Fitting a nanobody to 14-3-3 epsilon

How can a binder cover greasy side chains without stranding the polar groups beside them? This mostly helical site mixes leucine, isoleucine and valine with asparagines and acidic residues, which need new partners when water is pushed away. The target is tyrosine 3-monooxygenase/tryptophan 5-monooxygenase activation protein, epsilon polypeptide 1 (14-3-3 epsilon) from Clupeocephala, or possibly just part of it, and the binder is a 124-residue nanobody. All structures and binding effects here are computed, not measured.

Target sequence: MGLKGDYHRYLAEFATGNDRKEAAENSLVAYKAASDIAMIELPPTHPIRLGLALNFSVFYYEILNSPDRACRLAKEAFDNAIAELDTLSEESYKDSTLIMQLLRDNLTLWTSDVQGDEYDIVAGSEIV

Starting nanobody: QVQLVESGGGLVQAGDSLRLACAASGIDGRIYLMGWFRQAPGKEREYIARILWETGKTYYADSVKGRYTISRDNAKNTAYLQMNSLKPEDTANYYCAAHVTRRRGGYRTLNEYWGQGTQVTVSS

Folding the sequences together gives this model.
């Protein structure tokens, strides 16, 4: 079993939406496996790791109806990338920063969905 | 709608080269990456190579490193796979995949698309 193969299989193993509960459980297992491998083998600024985090967070939000987990995953991916910006490769930095922007866009949208208190919308930041 | 069409497959002899192409059409966002996978009869689908669209940065599976080269032509929305020093064990159906940015229900995602595949057969 190749560890790199598990990460790459997330491209091929996403199920259709017709049997959402069964497909969701299979997709969750696949996403967790791919994420675990990506976190071991790739730096947090790696474009493939970031792309996986984006789609995994959307899976939590859209399929599992777990906006708190979606925000946490997206925020952790964004913050970990920010913390290790010196690991950005000049050969791929535009690809990485594209996904970081998409993560931030989703966080902004998803935290504005939190009812009743915009002062709490600053996910991953202590200052608005 | 997004479609990926592979071409360039065929029957060749061991040691030969082939160049596959994957043309994307109907793109409604930005291509983030394209990649090649293959599946031999009775085996699981195997990752081969991928290319990040904006920078052209490439990645390869160990099984093909040094023999295969992935490239792209941004203007034609096309990825290529140059396969050199082909071996009988490279016989497989070769699939192209792409991740394309998309807005979905107000939030951003990468949508995954697959081609129908092109057969490569390497005779000994």
């Amino acid at each position: 079993m190749g560890l790199k193969g598990d990460y790459h299989r997330y491209l091929a193993e996403f199920a259709t939406g017709n049997d959402r509960k069964e497909a969701a459980e299979n997709s969750l297992v696949a996403y967790k496996a791919a994420s675990d491998i990506a976190m071991i083998e790739l730096p947090p600024t790696h474009p493939i790791r970031l792309g996986l985090a984006l789609n995994f967070s959307v899976f939590y939000y859209e399929i599992l109806n777990s906006p708190d987990r979606a925000c946490r995953l997206a925020k952790e991916a964004f913050d970990n990338a920010i913390a290790e910006l010196d690991t950005l490769s000049e050969e791929s930095y535009k690809d990485s920063t594209l996904i970081m922007q998409l993560l931030r866009d989703n966080l902004t949208l998803w935290t504005s969905d939190v009812q009743g208190d915009e002062y709490d919308i600053v996910a991953g930041s202590e200052i608005v | 709608q997004v479609q990926l069409v592979e071409s360039g497959g065929g029957l060749v002899q061991a040691g030969d080269s082939l160049r596959l192409a994957c043309a994307a059409s109907g793109i409604d966002g930005r291509i983030y990456l394209m990649g090649w996978f293959r599946q031999a009869p009775g085996k699981e689908r195997e990752y081969i190579a991928r290319i990040l669209w904006e920078t052209g940065k490439t990645y390869y599976a160990d099984s093909v490193k040094g023999r295969y080269t992935i490239s792209r032509d941004n203007a034609k929305n096309t990825a290529y796979l140059q396969m050199n020093s082909l071996k009988p064990e490279d016989t497989a159906n070769y699939y192209c995949a792409a991740h394309v940015t998309r807005r979905r229900g107000g939030y951003r995602t990468l949508n995954e698309y697959w081609g129908q595949g092109t057969q490569v057969t390497v005779s000994s």

Numbering runs sequentially along each chain and follows no antibody scheme. Substitutions are always in the binder, whose binding loops are CDR1, CDR2 and CDR3. Each design is made from and compared with the best so far, called the parent.

Q: Does Arg108 to Tyr strengthen the binding of the nanobody to the target?

A: No, predicted binding gets much weaker. In the parent, this CDR3 arginine lies against target Leu102, forms a salt bridge with Asp105 and hydrogen-bonds through its backbone to Asn106. Tyrosine cannot keep the charge pair, which may matter in this background, but the variant has no reliable pose to confirm that. The parent stays.

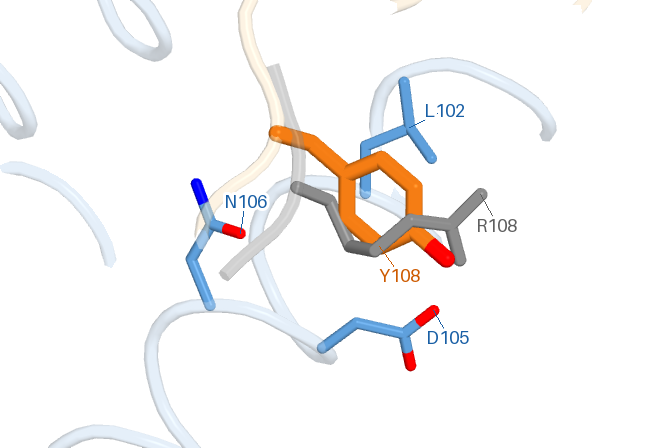
Arg108 to Tyr, with the old side chain gray, the new one orange, and target Leu102, Asp105 and Asn106 blue. In every panel, a dashed line is a polar contact in that particular model; the discussion ignores those that don't recur across predictions.

Q: Does Thr55 to Asp improve binding, or is it a liability?

A: It's a severe predicted liability. This CDR2 threonine nestles among target Glu91, Ser92 and Asp95, hydrogen-bonding to Asp95 and the Glu91 backbone. The variant cannot be placed with confidence, plausibly because the neighboring acids repel a new carboxylate. Threonine is kept.

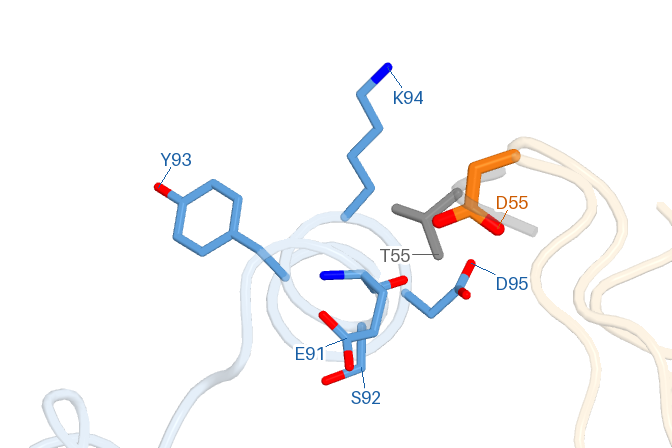
Thr55 to Asp beside target Glu91, Ser92 and Asp95.

Q: Suppose someone changes Tyr32 to Phe. Would that be an upgrade for binding?

A: Yes, a large predicted upgrade. The CDR1 tyrosine hydrogen-bonds to the backbone of target Pro47 and Asp95 and touches Asp95, Leu98 and Ile99. Phenylalanine, lacking the hydroxyl, rests on Pro47, Asp95 and Ile99. The pose shifts: binder Tyr47, Tyr59 and Thr101 gain contact with target Arg9, His8 and Leu102, respectively, while binder Phe37 leaves target Leu11. A plain ring may settle more easily into this partly greasy spot. This design becomes the parent.

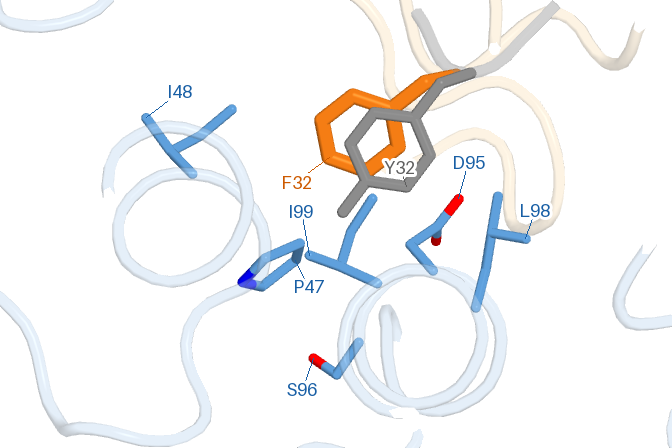
Tyr32 to Phe among target Pro47, Asp95, Leu98 and Ile99.

Q: Does Leu110 to Ser strengthen binding?

A: No, modelled binding gets far weaker. This CDR3 leucine fits against target Gly51, Leu54 and Ile99, with its backbone bonded to Asn55. Small, polar serine would probably leave that nonpolar patch uncovered, though no dependable pose emerges. Leucine stays.

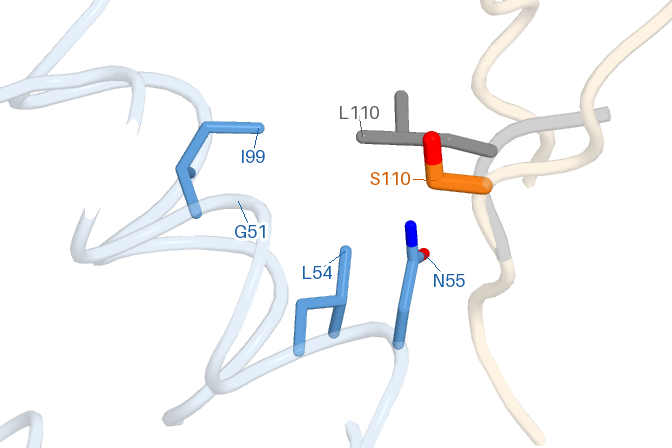
Leu110 to Ser near target Gly51, Leu54, Asn55 and Ile99.

Q: Do Thr55 to Leu, Lys57 to Tyr, Leu110 to Phe and Asn111 to Gln together improve binding, or are they a liability?

A: They're a major predicted liability. In CDR2, Leu55 loses threonine's hydrogen bonds to target Glu91 and Asp95, and binder Tyr57 touches Glu91 without lysine's salt bridge. Binder Phe110 trades target Gly51 for Leu102, while position 111 has no steady contact either way. The pose shifts, and binder Glu54 loses its backbone bond to target Asp95. The lost polar bonds are a likely cause, but no single substitution can be blamed. None is kept.

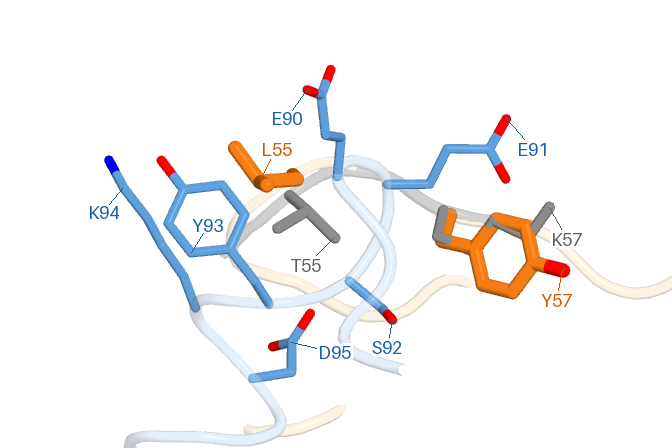
Thr55 to Leu and Lys57 to Tyr along target Glu90 through Asp95.

Q: Suppose a design combines Tyr107 to Trp, Arg108 to Tyr, Asn111 to Asp and Glu112 to Leu. Would that be an upgrade?

A: Yes, a predicted upgrade. In CDR3, Trp107 keeps tyrosine's contacts with target Val58, Glu62, Leu109 and Trp110, adds Tyr61 and Asn106, and hydrogen-bonds to Glu62. Binder Tyr108 gives up the salt bridge but lies against target Leu102 and Asp105, its backbone bond intact. Binder positions 111 and 112 make little or no contact. As the pose shifts, binder Tyr47 leaves target Arg9 and binder Tyr59 leaves target His8.

The broader indole ring may help, though its effect is not isolated. Arg108 to Tyr, so costly alone in the starting design, evidently depends on its context. All four substitutions pass into the new parent.

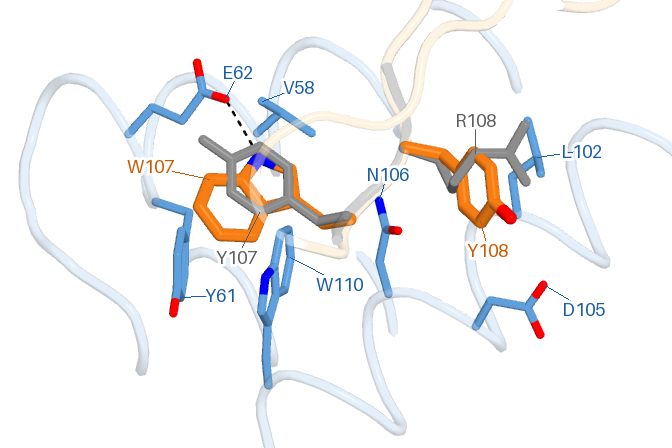
Tyr107 to Trp and Arg108 to Tyr with target Val58, Tyr61, Glu62, Leu102 and Asp105.

Q: Do Thr55 to Asn, Tyr59 to Phe, Thr101 to Asn and Tyr108 to Ile strengthen binding?

A: No, computed binding gets much weaker. Phenylalanine lacks the hydroxyl of binder Tyr59, which hydrogen-bonds to target His46. The other substitutions alter residues that hold target Glu91 and Asp95 or cover Leu102. Without a trustworthy pose, the harm cannot be traced to any of them. The parent stands.

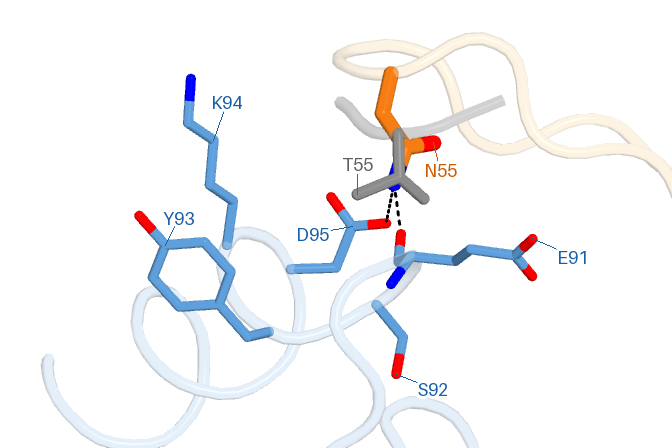
Thr55 to Asn next to target Glu91, Ser92 and Asp95.

Q: Do Trp53 to His, Thr55 to Ser, Thr101 to Leu and Leu110 to Gln improve binding, or are they a liability?

A: They're a predicted liability. Binder position 53 still only grazes target Asp95, and binder Ser55 keeps threonine's hydrogen bonds without its packing. The new Leu101 spreads over target Leu98, Ile99 and Leu102. Binder Gln110 bonds to target Asn55 and the Gly51 backbone but abandons Leu54 and Ile99, and binder Thr109 loses its bond to Asn55. The new polar bonds may not repay the lost nonpolar contact. The set is dropped.

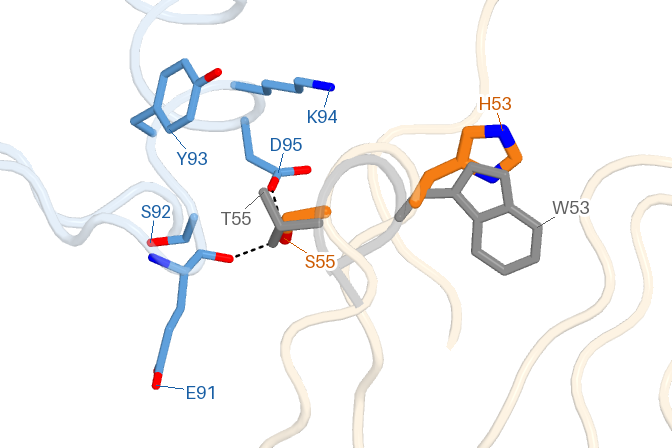
Thr55 to Ser and Trp53 to His beside target Glu91 through Asp95.

Q: Suppose someone makes Thr55 to Gly, Arg104 to Gly, Trp107 to Tyr and Tyr108 to Glu. Would that be an upgrade?

A: No, a steep predicted downgrade. The glycines remove side chains that bond to target Glu91, Asp95 and Glu62, and may loosen both loops. The glutamate would also bring negative charge near target Asp105. These are inferences, since the design finds no convincing pose, and the parent remains.

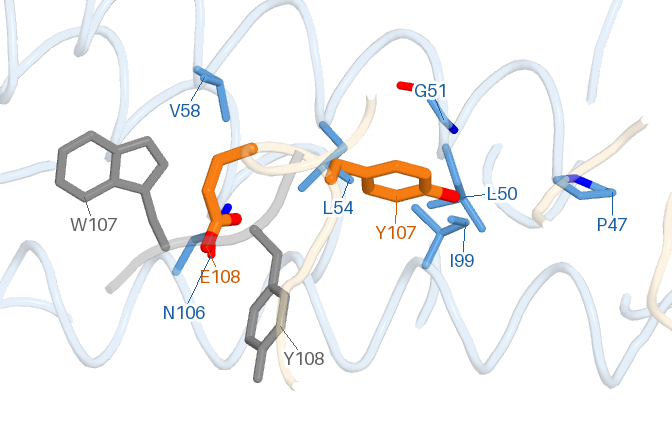
Trp107 to Tyr and Tyr108 to Glu, laid onto the parent's pose, with target Leu54, Val58, Ile99 and Asn106.

Q: Do Phe32 to Ile, Thr55 to Arg, His99 to Glu and Tyr108 to Phe strengthen binding?

A: No, binding is expected to be far weaker. The binder loses the ring that rests on target Pro47 and Ile99, and a long arginine replaces the compact threonine beside target Asp95. Binder His99 makes only glancing contact in the parent, and position 108 stays aromatic. Poor fit in CDR1 or CDR2 is plausible, but the pose is too uncertain to tell. Nothing carries forward.

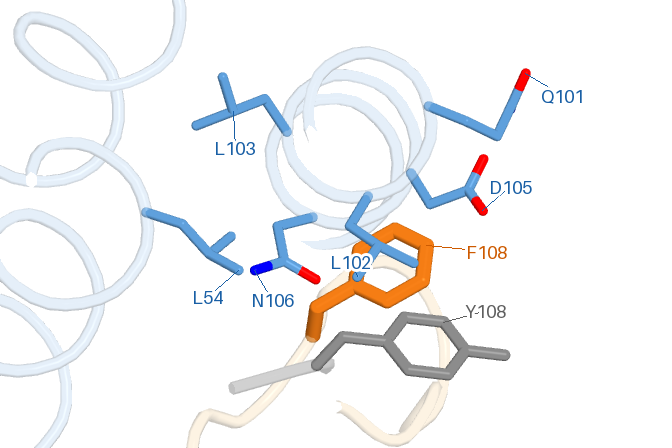
Tyr108 to Phe, laid onto the parent's pose, near target Leu102, Asp105 and Asn106.

Q: Does Leu52 to Lys improve binding, or is it a liability?

A: It's a serious predicted liability. This CDR2 leucine sits against target Pro47 and Asp95. Lysine might seem a natural partner for the aspartate, yet no reliable pose results. The spot may need leucine's compact, nonpolar shape more than a matching charge. Leucine is retained.

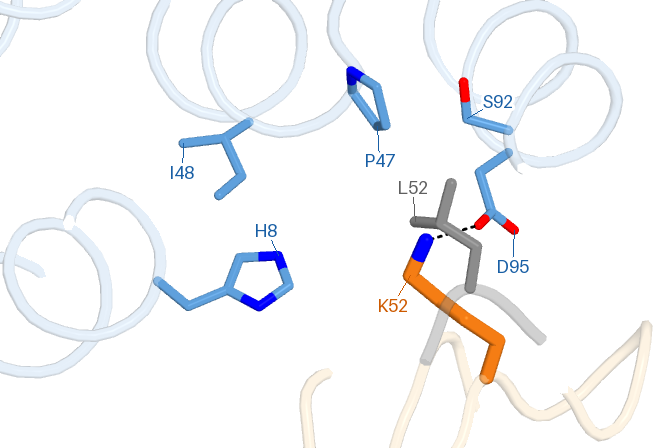
Leu52 to Lys among target Pro47, Ile48, Ser92 and Asp95.

Q: Suppose someone changes Leu110 to Pro. Would that be an upgrade?

A: No, a large downgrade in modelled binding. Proline lacks leucine's reach toward target Leu54 and Ile99. It also has no backbone NH and constrains the loop, which could disturb the backbone bond to target Asn55. The variant's placement is uncertain, and it is set aside.

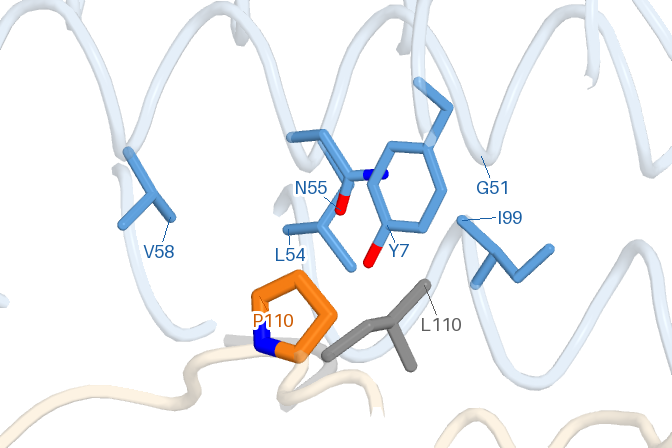
Leu110 to Pro with target Gly51, Leu54, Asn55 and Ile99.

Q: Does Arg104 to Leu strengthen binding?

A: No, predicted binding gets weaker. The CDR3 arginine forms a salt bridge with target Glu62, which leucine merely brushes. With no other contact change evident, the missing charge pair is the likely cause. Arginine stays.

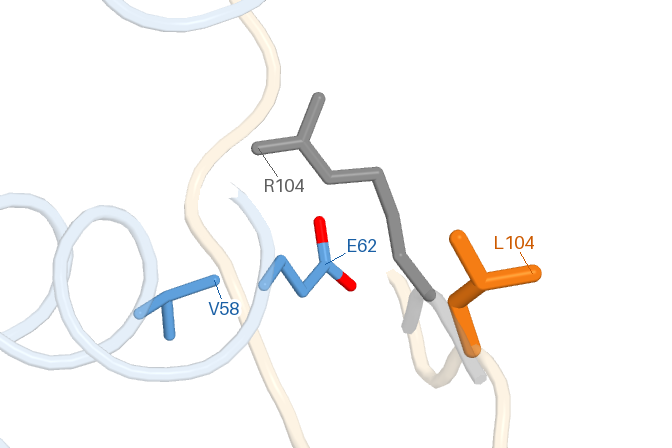
Arg104 to Leu near target Val58 and Glu62.

Q: Does Glu54 to Asn improve binding, or is it a liability?

A: Neither; it's predicted to be neutral. Either residue at this CDR2 position leans on target Lys94 and bonds through its backbone to Asp95, suggesting that the negative charge contributes little. The parent keeps its glutamate.

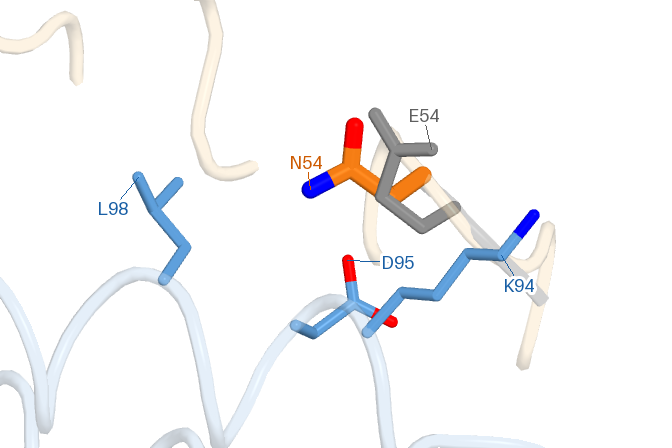
Glu54 to Asn beside target Lys94, Asp95 and Leu98.

Q: Suppose a design carries Thr55 to Ser, His99 to Leu, Trp107 to Tyr and Tyr108 to Ser. Would that be an upgrade?

A: No, the prediction is more of a wash. Binder Ser55 preserves the hydrogen bonds to target Glu91 and Asp95, though CDR2 packs less closely. Binder Tyr107 matches tryptophan's contacts, including the bond to target Glu62. Binder Ser108 leaves target Asp105 but retains Leu102 and the backbone bond to Asn106, while the binder's position 99 stays marginal. The main interactions seem to survive with smaller side chains, although gains and losses could be cancelling. The parent is unchanged.

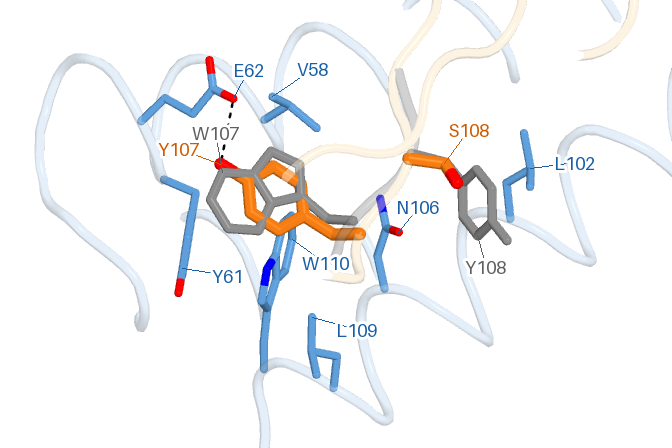
Trp107 to Tyr and Tyr108 to Ser with target Val58, Glu62, Leu102, Asn106 and Trp110.

Q: Does Thr109 to Gln strengthen binding?

A: No, computed binding stays about the same. This CDR3 position still touches target Val58 but loses its hydrogen bond to Asn55. Binder Trp107 also loses its bond to target Glu62, while binder Arg50 gains a bond to target His8, perhaps compensating. Threonine remains.

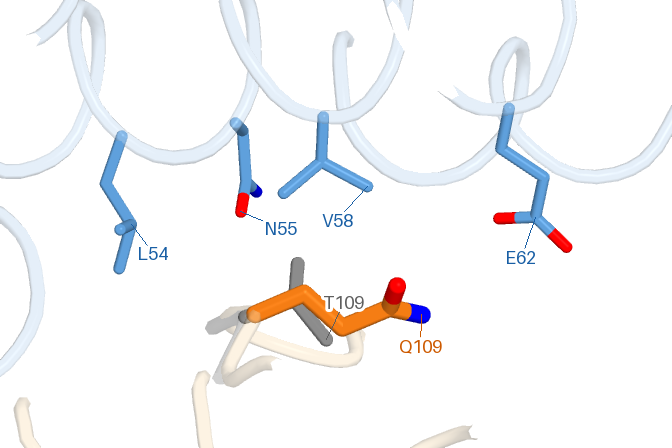
Thr109 to Gln near target Asn55, Val58 and Glu62.

Q: Does Leu52 to His improve binding, or is it a liability?

A: It's a heavy predicted liability. A flat, polar ring may fit poorly where leucine meets target Pro47 and Asp95. As with lysine, no dependable pose emerges, and the substitution is dropped.

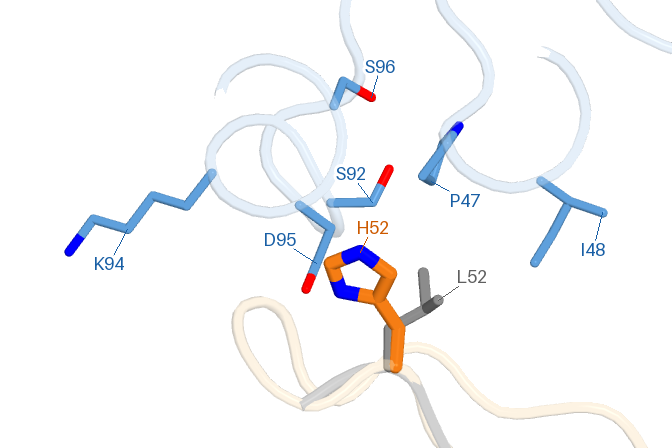
Leu52 to His, laid onto the parent's pose, with target Pro47, Ile48 and Asp95.

Q: Suppose someone changes Leu52 to Pro. Would that be an upgrade?

A: No, a sharp predicted downgrade. Proline is nonpolar, but it is probably too short to span target Pro47 and Asp95 and may distort CDR2. The design cannot be positioned reliably, so the parent stays.

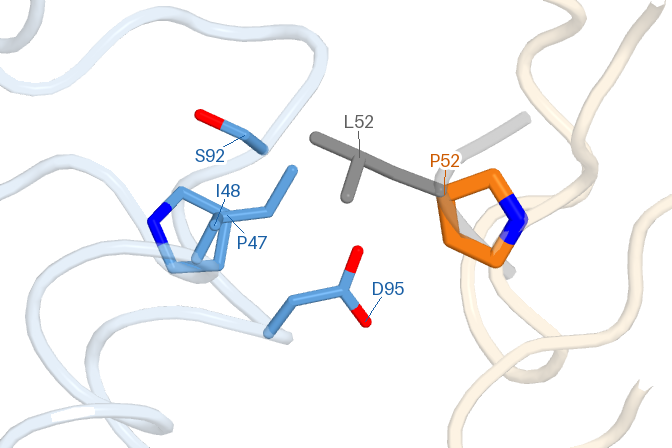
Leu52 to Pro beside target Pro47, Ile48, Ser92 and Asp95.

The best design overall carries Tyr32 to Phe, Tyr107 to Trp, Arg108 to Tyr, Asn111 to Asp and Glu112 to Leu. It is predicted to bind far better than the starting nanobody, and its interface is modelled with confidence.

Its sequence: QVQLVESGGGLVQAGDSLRLACAASGIDGRIFLMGWFRQAPGKEREYIARILWETGKTYYADSVKGRYTISRDNAKNTAYLQMNSLKPEDTANYYCAAHVTRRRGGWYTLDLYWGQGTQVTVSS

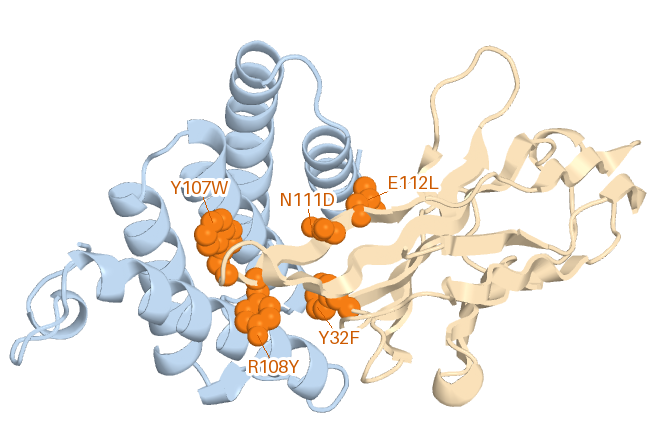
The whole final complex, with the target pale blue, the binder pale orange and the side chains that differ from the start as orange spheres.

Q: What does this target want from a binder?

A: The predictions favor well-fitted nonpolar side chains at binder positions 32, 52 and 110. Phenylalanine at 32, against target Pro47 and Ile99, is the only gain traced to a single substitution. Leucine is favored at 52, where lysine, histidine and proline all fare badly, and at 110, where it covers target Gly51, Leu54 and Ile99 and neither serine nor proline can stand in. An aromatic ring at binder 107, tryptophan or tyrosine, suits the surface around target Val58, Tyr61 and Trp110.

For the target's acids, the predictions favor a small hydroxyl side chain at binder 55, facing target Glu91 and Asp95, and arginine at binder 104, paired with target Glu62. Binder Lys57 and Tyr59 add polar links to target Glu91 and His46, though neither is tested alone.

Binder positions 54 and 109 tolerate the polar replacements tried. Position 108 depends on context, with arginine, tyrosine and serine each able to touch target Leu102 and keep a backbone bond to Asn106. The changes to avoid, by these predictions, are an acid at binder 55, loss of the positive charge at 104, and polar residues or proline in place of the leucines at 52 and 110.